# Redesigning a nanobody against phage tail assembly chaperone G

The target was phage tail assembly chaperone G from Streptococcus.

Target sequence: MSKLKITIKNKYGEEEVRRSKEITARDYRDFLVLRKKTESEEVDAVEVFDLELEFIVGLFEDVTVDELLDYTDYRQIYEIYLKVYEHLVGGGSDDEEGKK

Starting nanobody, numbered sequentially along the chain: QVQLAETGGGLVQPGGARTLSCAASESVLIFSSVGWYRQAPGKPRELVAEIKSDGRLNYGDSLKGRFTISRDNAANTVNLQMNNLAPEDTALYYCNAQLKALGQLFEYWGQGTQVTVSS

The predicted pose of the binder on its target:
Amino acid sequence: MSKLKITIKNKYGEEEVRRSKEITARDYRDFLVLRKKTESEEVDAVEVFDLELEFIVGLFEDVTVDELLDYTDYRQIYEIYLKVYEHLVGGGSDDEEGKK
Amino acid sequence: QVQLAETGGGLVQPGGARTLSCAASESVLIFSSVGWYRQAPGKPRELVAEIKSDGRLNYGDSLKGRFTISRDNAANTVNLQMNNLAPEDTALYYCNAQLKALGQLFEYWGQGTQVTVSS
């Protein structure tokens, strides 16, 4: 399991880099559970959005849902989502983090 | 930002074969579907083949089993093997990916690669 980095904005509009905790097999299992729910056609869009944010935040010790919702543009949240999901499904092999 | 890039197009003789490859900027595994569409001049864009996130395959009705789609996780590509090509297969072939995220459906297209079947 490897770590990942994301960039968020603080309340002053400044960008800050956050590093994840060690990504565990439990985190991957929770990702699979979440993914099954997000691909269901009967799940409420707001509920899915909230669940995805809670999953992302849970990978970090120093990121909160309110911090993302209040200071980070939703398009930036989308980019964070892509980076997180890429890390979990891709195993970090495609150099999204500059590793290869 | 999701980006898709097609390769493998070009001129091919009738009865020939060709493999198209779609490379994605993110892991192809994040998408709910990845596939190929084509558009001949003056015709609507039509599905050629797609792979769903659960591995299910869908093929366009007109292809009669001549085309095979596959996913290469090591290369991070989705490939379309086309066999026994005929002039009616001449078209611009597009990679397409769909992502269900943040309560929304996002759709991405490559720029396309031209396949021309002529003697």

Every structure and every effect on binding below was computed rather than measured, so treat them as plausible estimates.

## Variant 1: Y108F

Y108F, in CDR3, made the modelled interaction stronger. The binder's Tyr108 had formed a hydrogen bond with target Tyr78, whereas Phe108, lacking the hydroxyl, only grazed that residue. Val2 in the binder's framework also stopped resting against target Leu82. These losses did not explain the gain, though they suggested that the hydrogen bond was dispensable. This variant became the working design.

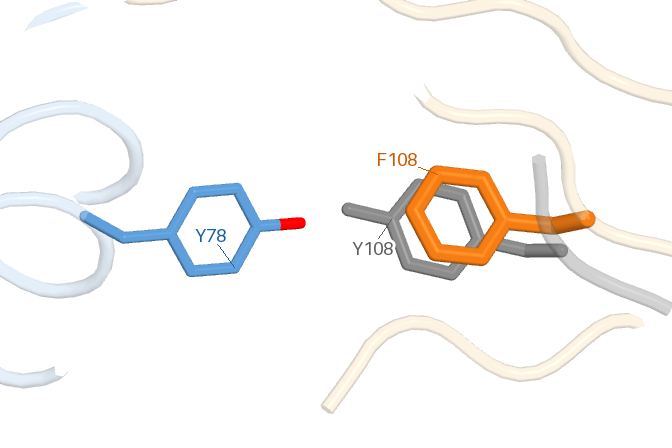
Y108F beside target Tyr78, with the old side chain in gray, the new one in orange and target residues in blue. Only one of the repeated predictions is pictured each time, with dashes for its possible hydrogen bonds; the text goes by what most predictions agree on, which may be fewer bonds.

## Variant 2: S32D

With S32D in CDR1, the modelled interaction got weaker. The binder's Ser32 had sat just within reach of target Glu39, and with aspartate there the nanobody could not be placed reliably. Repulsion between neighbouring carboxylates was a likely cause. The working design kept serine.

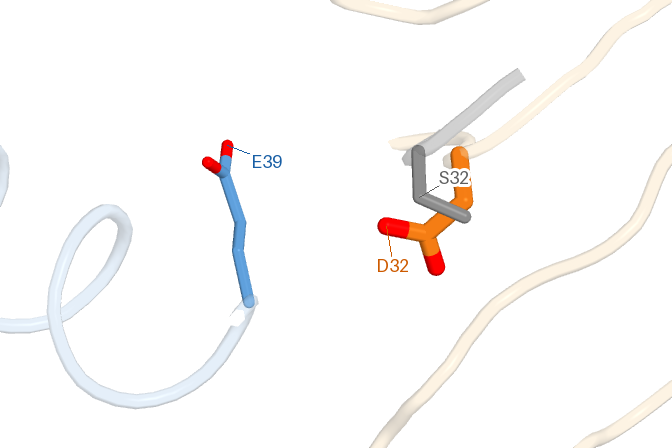
The S32D replacement, shown with target Glu39.

## Variant 3: F31L

The CDR1 replacement F31L weakened the modelled interaction. The binder's Phe31 had only brushed target Arg35, while Leu31 settled against target Tyr85 and Val89. However, the nanobody shifted: its Leu29 lost both a backbone hydrogen bond to target Arg35 and contact with target Val89, and its Ile30 came away from target Tyr85. The new packing apparently did not make up for unsettling the rest of the loop, and Phe31 stayed.

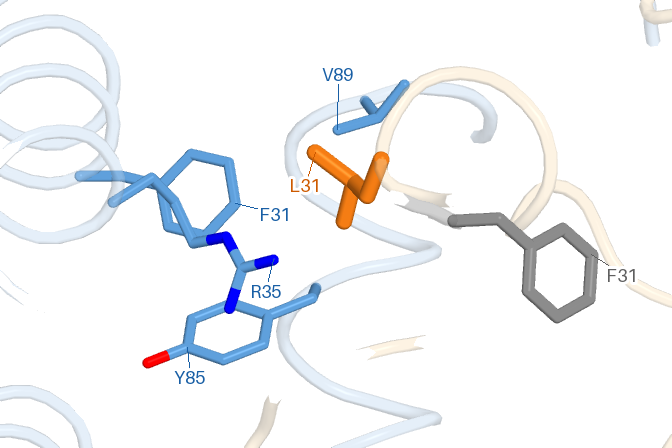
The binder's F31L with the target's own Phe31, Arg35, Tyr85 and Val89.

## Variant 4: S53G

S53G, in CDR2, gave a weaker modelled interaction. The binder's Ser53 had been hydrogen-bonded to target Glu39, and glycine made no consistent contact with the target. A hydroxyl is a good donor for a carboxylate, so losing that pairing probably accounted for the result. Ser53 was retained.

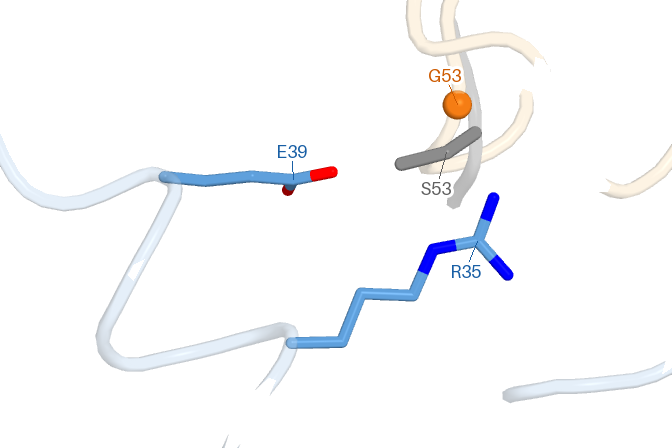
S53G alongside target Arg35 and Glu39.

## Variant 5: S32E

The modelled interaction became much weaker with S32E. In place of the light contact between binder Ser32 and target Glu39, there was no trustworthy bound arrangement. Both acidic residues had now done poorly here, consistent with charge repulsion, and glutamate's extra length may have added crowding. The replacement was dropped.

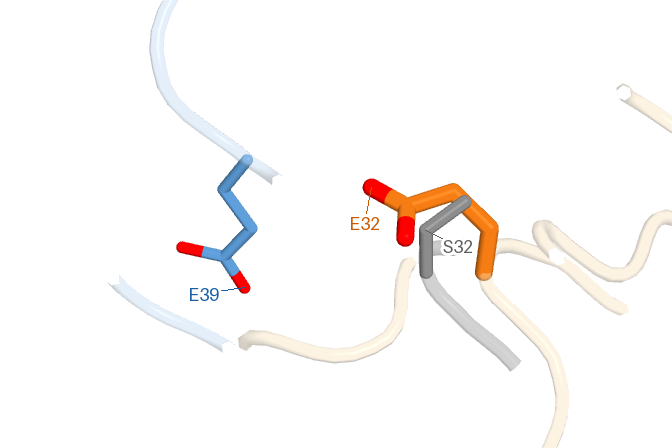
S32E next to target Glu39.

## Variant 6: S27K/K100Y

Combining S27K in CDR1 with K100Y in CDR3 weakened the modelled interaction sharply. Previously, binder Ser27 had lain at the edge of target Glu86 and Val89, and the backbone of binder Lys100 had hydrogen-bonded to target Tyr81. The variant gave no dependable complex to inspect, and neither replacement could be blamed individually. Both were discarded.

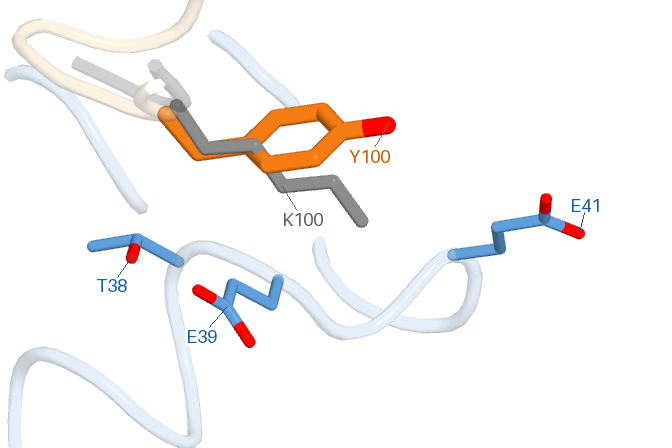
K100Y with target Thr38, Glu39 and Glu41.

## Variant 7: K100R

K100R left the modelled interaction about the same. Like lysine, the binder's Arg100 made a backbone hydrogen bond to target Tyr81, and it also leaned against target Glu39. The positive charge and backbone bond were preserved, which may be why the exchange mattered so little. The working design kept Lys100.

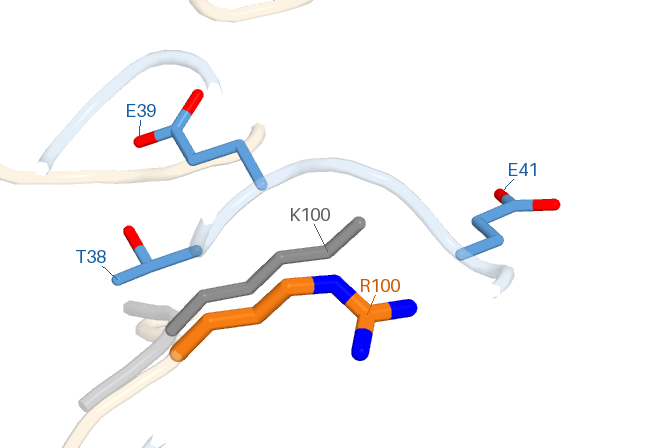
K100R near target Thr38, Glu39 and Glu41.

## Variant 8: F106Y

With F106Y in CDR3, the modelled interaction got stronger. The binder's Phe106 had rested against target Tyr78, and Tyr106 kept that contact while adding a hydrogen bond to target Tyr74. Binder Gln104 lost its own bond to the same tyrosine in this structure. The benefit plausibly came from adding a polar link to a ring that was already well seated. F106Y joined Y108F in the working design.

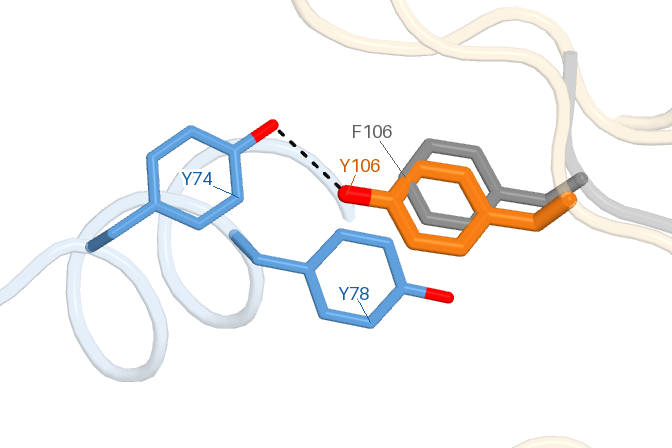
F106Y with target Tyr74 and Tyr78.

## Variant 9: L29P

The CDR1 replacement L29P made no appreciable difference to the modelled interaction. Proline retained leucine's backbone hydrogen bond to target Arg35 and its contact with target Val89. Nearby, binder Ser27 gained a hydrogen bond to target Glu86, while binder Ile30 lost its packing against target Val89. Position 29 seemed not to need leucine specifically, but the working design was left as it was.

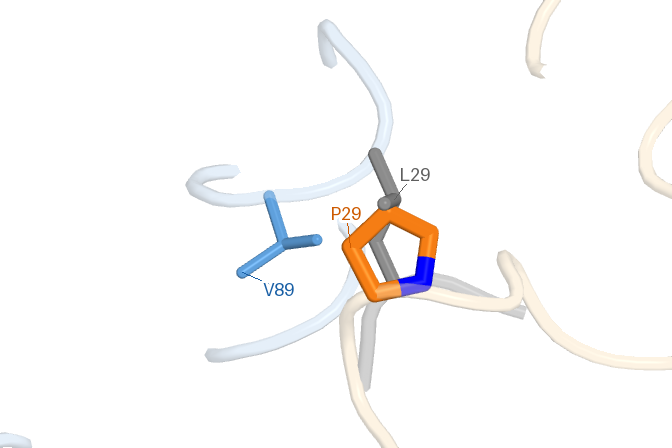
L29P beside target Val89.

## Variant 10: F31Y

F31Y made the modelled interaction much weaker. Although binder Phe31 had made only glancing contact with target Arg35, adding a hydroxyl left the nanobody without a reliable placement. Taken with the leucine result, this suggested that phenylalanine's exact shape and nonpolar tip helped organize CDR1, a role its direct target contacts would not reveal. Phe31 was kept.

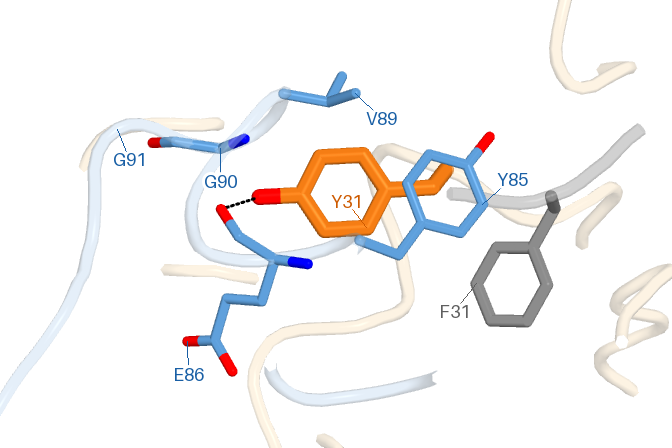
F31Y with target Tyr85, Glu86, Val89, Gly90 and Gly91.

## Variant 11: S32T

The modelled interaction was essentially unchanged by S32T. The binder's Thr32 skimmed target Glu39 just as serine had. Unlike the acidic replacements, threonine preserved a small, neutral side chain with a hydroxyl, which probably suited the neighbouring carboxylate. Its extra methyl group brought no evident advantage, and Ser32 remained.

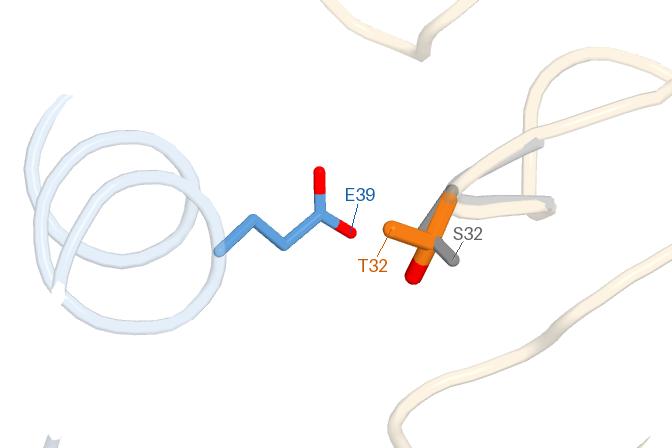
S32T alongside target Glu39.

## Variant 12: S27N/L99W

Together, S27N in CDR1 and L99W in CDR3 made the modelled interaction much stronger. The binder's Asn27 kept the backbone hydrogen bond that serine had made to target Glu86 and added contact with target Val89. Where binder Leu99 had met only target Tyr78, Trp99 spread across target Tyr78, Tyr81, Leu82 and Tyr85. These residues line one face of a helix, an aromatic and hydrophobic surface well suited to a broad indole ring.

Other contacts rearranged too. Binder Ile30 exchanged target Val89 for Leu82, binder Ser32 now pressed against target Glu39 and hydrogen-bonded to it, and binder Lys100 lost its backbone bond to target Tyr81. Tryptophan's wider coverage was an appealing explanation, but neither replacement was tested alone, so the credit belonged to the pair. Both entered the working design.

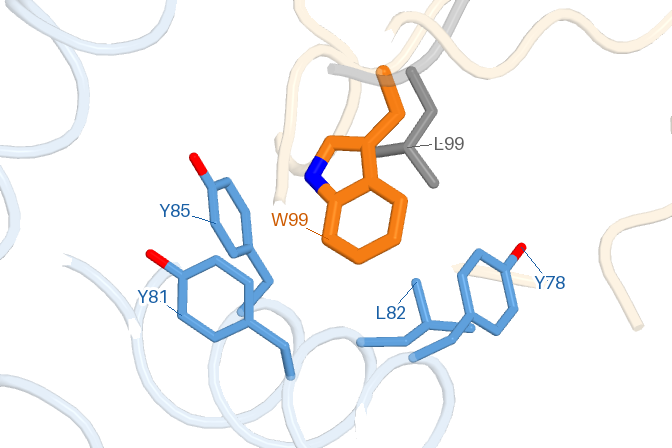
L99W with target Tyr78, Tyr81, Leu82 and Tyr85.

## Variant 13: N27V/G103A

Pairing N27V in CDR1 with G103A in CDR3 produced a much weaker modelled interaction. Binder Val27 lay against target Tyr85, Glu86, Val89 and Gly90 but lacked asparagine's backbone bond to Glu86. Binder Gly103 had hovered near target Ala45, Val48, Phe49 and Glu52, and alanine made firmer contact with Ala45 and Phe49.

The binder's Ile30 and Phe31 gained contact with target Val89 as its Leu29 lost it, and both Leu29 and Ile30 gave up their backbone bonds to target Arg35. The extra hydrophobic contact was apparently a poor trade for CDR1's hydrogen bonds, though either replacement could have been responsible. Neither was carried forward.

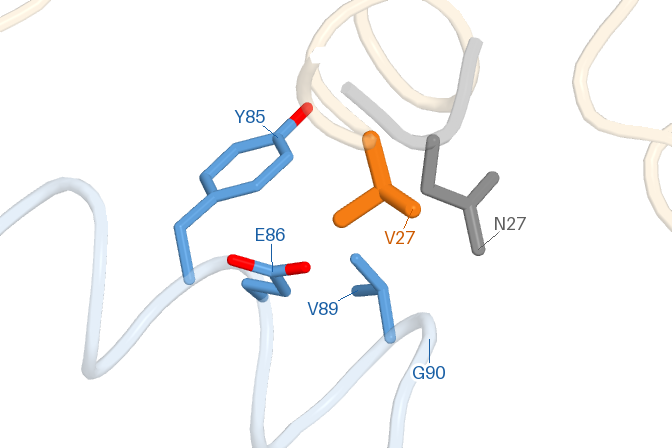
N27V among target Tyr85, Glu86, Val89 and Gly90.

## Variant 14: F31Y/Y106W

The modelled interaction weakened greatly with F31Y/Y106W. In the working design, the backbone of binder Phe31 bonded to target Arg35, while binder Tyr106 hydrogen-bonded to target Tyr74 and lay against target Tyr78. No credible bound structure emerged for the variant. F31Y had already been very damaging alone and might have sufficed here, leaving the effect of Y106W unknown. The pair was set aside.

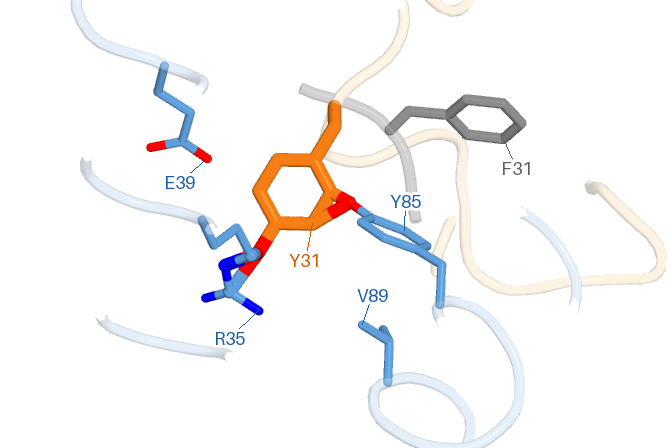
F31Y with target Arg35, Glu39, Tyr85 and Val89.

## Variant 15: L29R

After L29R, the modelled interaction held roughly steady. The binder's Arg29 preserved the backbone bond to target Arg35 and the packing against target Val89, and added a hydrogen bond to that valine's backbone. With leucine, proline and arginine performing alike, this position probably contributed mainly through its main chain. Leu29 stayed in the working design.

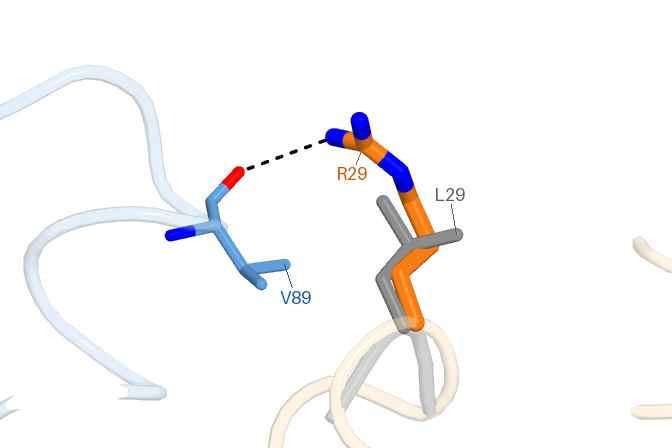
L29R next to target Val89.

## Variant 16: G103F

G103F, in CDR3, left the modelled interaction far weaker. Binder Gly103 had lightly touched target Ala45, Val48, Phe49 and Glu52, but with phenylalanine the nanobody's position became uncertain. There may have been too little room for a ring, or the loop may have needed a backbone conformation that glycine adopts most easily. Gly103 was retained.

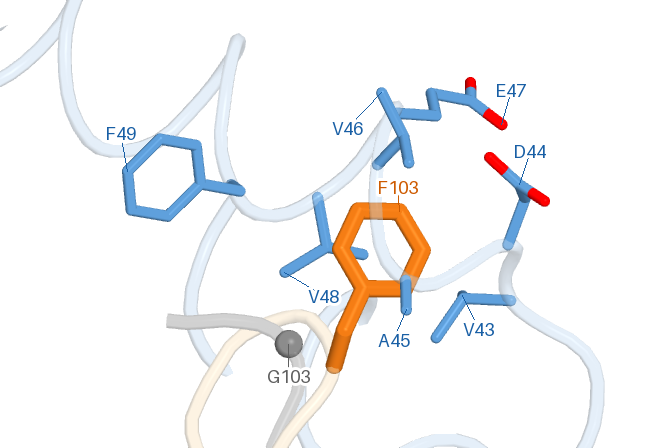
G103F laid onto the earlier design's pose, with target residues Val43 through Phe49.

## Variant 17: W99M/Q104L

The CDR3 replacements W99M/Q104L made the modelled interaction much weaker. Binder Met99 still reached target Tyr78 and Leu82, but not Tyr81 or Tyr85. Binder Gln104, which had regained its hydrogen bond to target Tyr74 in the working design, gave way to a leucine that merely rested against that ring.

In CDR1, Phe31 lost its backbone bond to target Arg35, and Ser32 lost both its bond and its packing with target Glu39. This fitted the idea that Trp99 helped seat both loops, although its loss could not be separated from that of glutamine. The working design kept both residues.

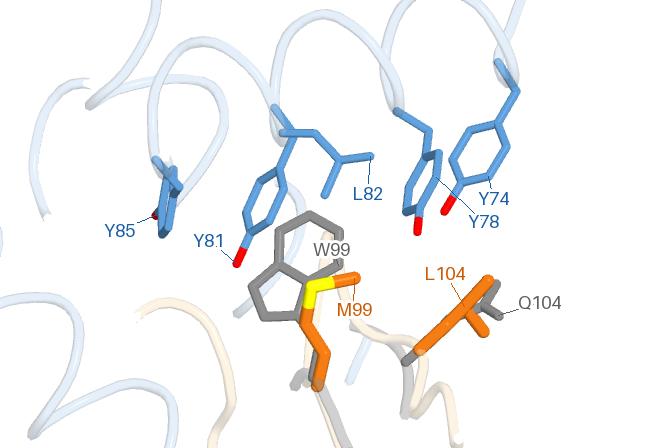
W99M/Q104L with target Tyr74, Tyr78, Tyr81, Leu82 and Tyr85.

## Variant 18: S32G

A much weaker modelled interaction followed S32G. Binder Ser32 had been nestled against target Glu39 and hydrogen-bonded to it, and without that side chain no reliable complex was predicted. Glycine removed the hydroxyl and may also have loosened the loop, so being small and uncharged was apparently not enough here. Serine stayed.

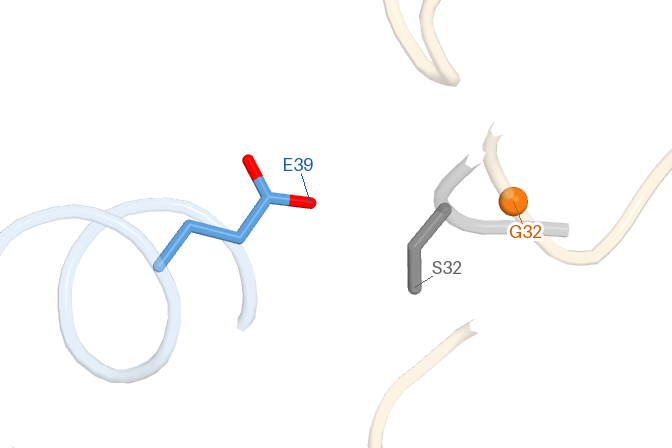
S32G beside target Glu39.

## Variant 19: L29E/G103M

L29E in CDR1 with G103M in CDR3 weakened the modelled interaction substantially. Binder Glu29 kept leucine's contacts with target Arg35 and Val89, while binder Met103 pressed against target Ala45, Val46 and Phe49, a region glycine had only skirted. Binder Ile30 moved from target Leu82 to Val89, and binder Gln104 lost its bond to target Tyr74.

Since every variant that replaced Gly103 had fared badly, methionine was the likelier culprit. A penalty from the new negative charge at position 29 could not be excluded, however. Neither replacement was kept.

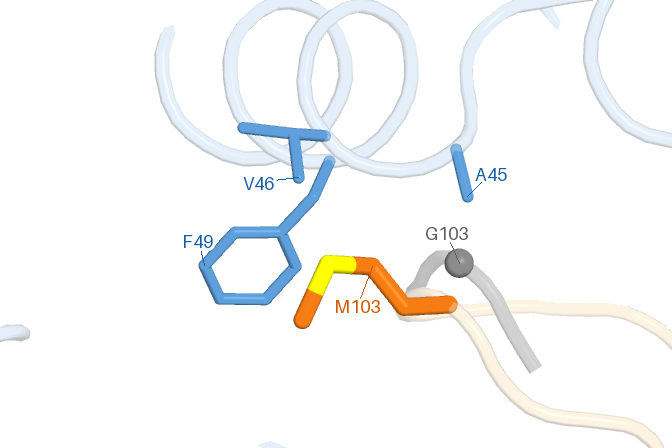
G103M with target Ala45, Val46 and Phe49.

## The resulting design: S27N/L99W/F106Y/Y108F

The best design overall was variant 12, which carried these four replacements. Its modelled interaction was much stronger than that of the starting nanobody, and its interface was predicted with confidence.

Final sequence: QVQLAETGGGLVQPGGARTLSCAASENVLIFSSVGWYRQAPGKPRELVAEIKSDGRLNYGDSLKGRFTISRDNAANTVNLQMNNLAPEDTALYYCNAQWKALGQLYEFWGQGTQVTVSS

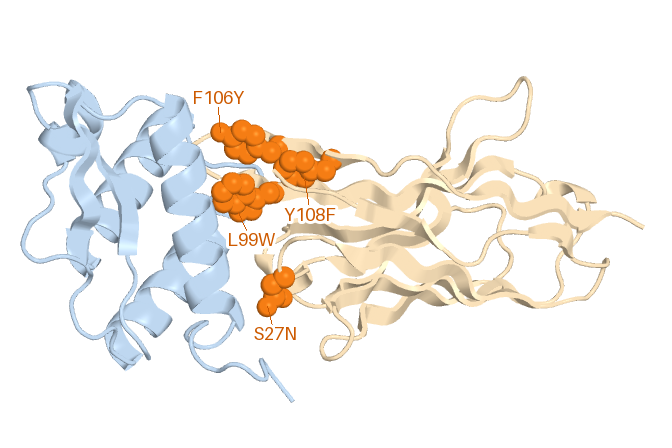
The whole final complex, with the target in pale blue, the binder in pale orange and the side chains that differ from the start as orange spheres.

## What the predictions favored against this target

In CDR3, the predictions favored broad aromatic and hydrophobic coverage of the target helix running from Tyr74 past Tyr85. Binder Trp99, which arrived together with Asn27, spanned target Tyr78, Tyr81, Leu82 and Tyr85. Binder Tyr106 supplied a ring for target Tyr78 and, along with Gln104, a hydrogen bond for target Tyr74. The binder's Ala101 and Leu102 were never varied, but both met target Tyr81, and Leu102 also reached target Phe49, Glu52, Ile77 and Tyr78. At binder position 108, phenylalanine was preferred to tyrosine for reasons the contacts did not show.

On the polar part of the site, the favored arrangement had the backbone of binder residues 29 to 31 bonded to target Arg35, and the backbone of binder Asn27 bonded to target Glu86. Target Glu39 was best served by small hydroxyl side chains at binder positions 32 and 53, with binder Lys100 alongside. There was some latitude, as proline or arginine at binder position 29, threonine at 32 and arginine at 100 were each tolerated when tried.

The predictions argued against acidic residues at binder position 32, glycine at 32 or 53, and leucine or tyrosine in place of Phe31. They also favored keeping Gly103, although only phenylalanine was tested there alone. Finally, variants that gained packing while losing CDR1's backbone bonds to target Arg35 had weaker modelled interactions, so added contact looked worthwhile only when that loop stayed seated.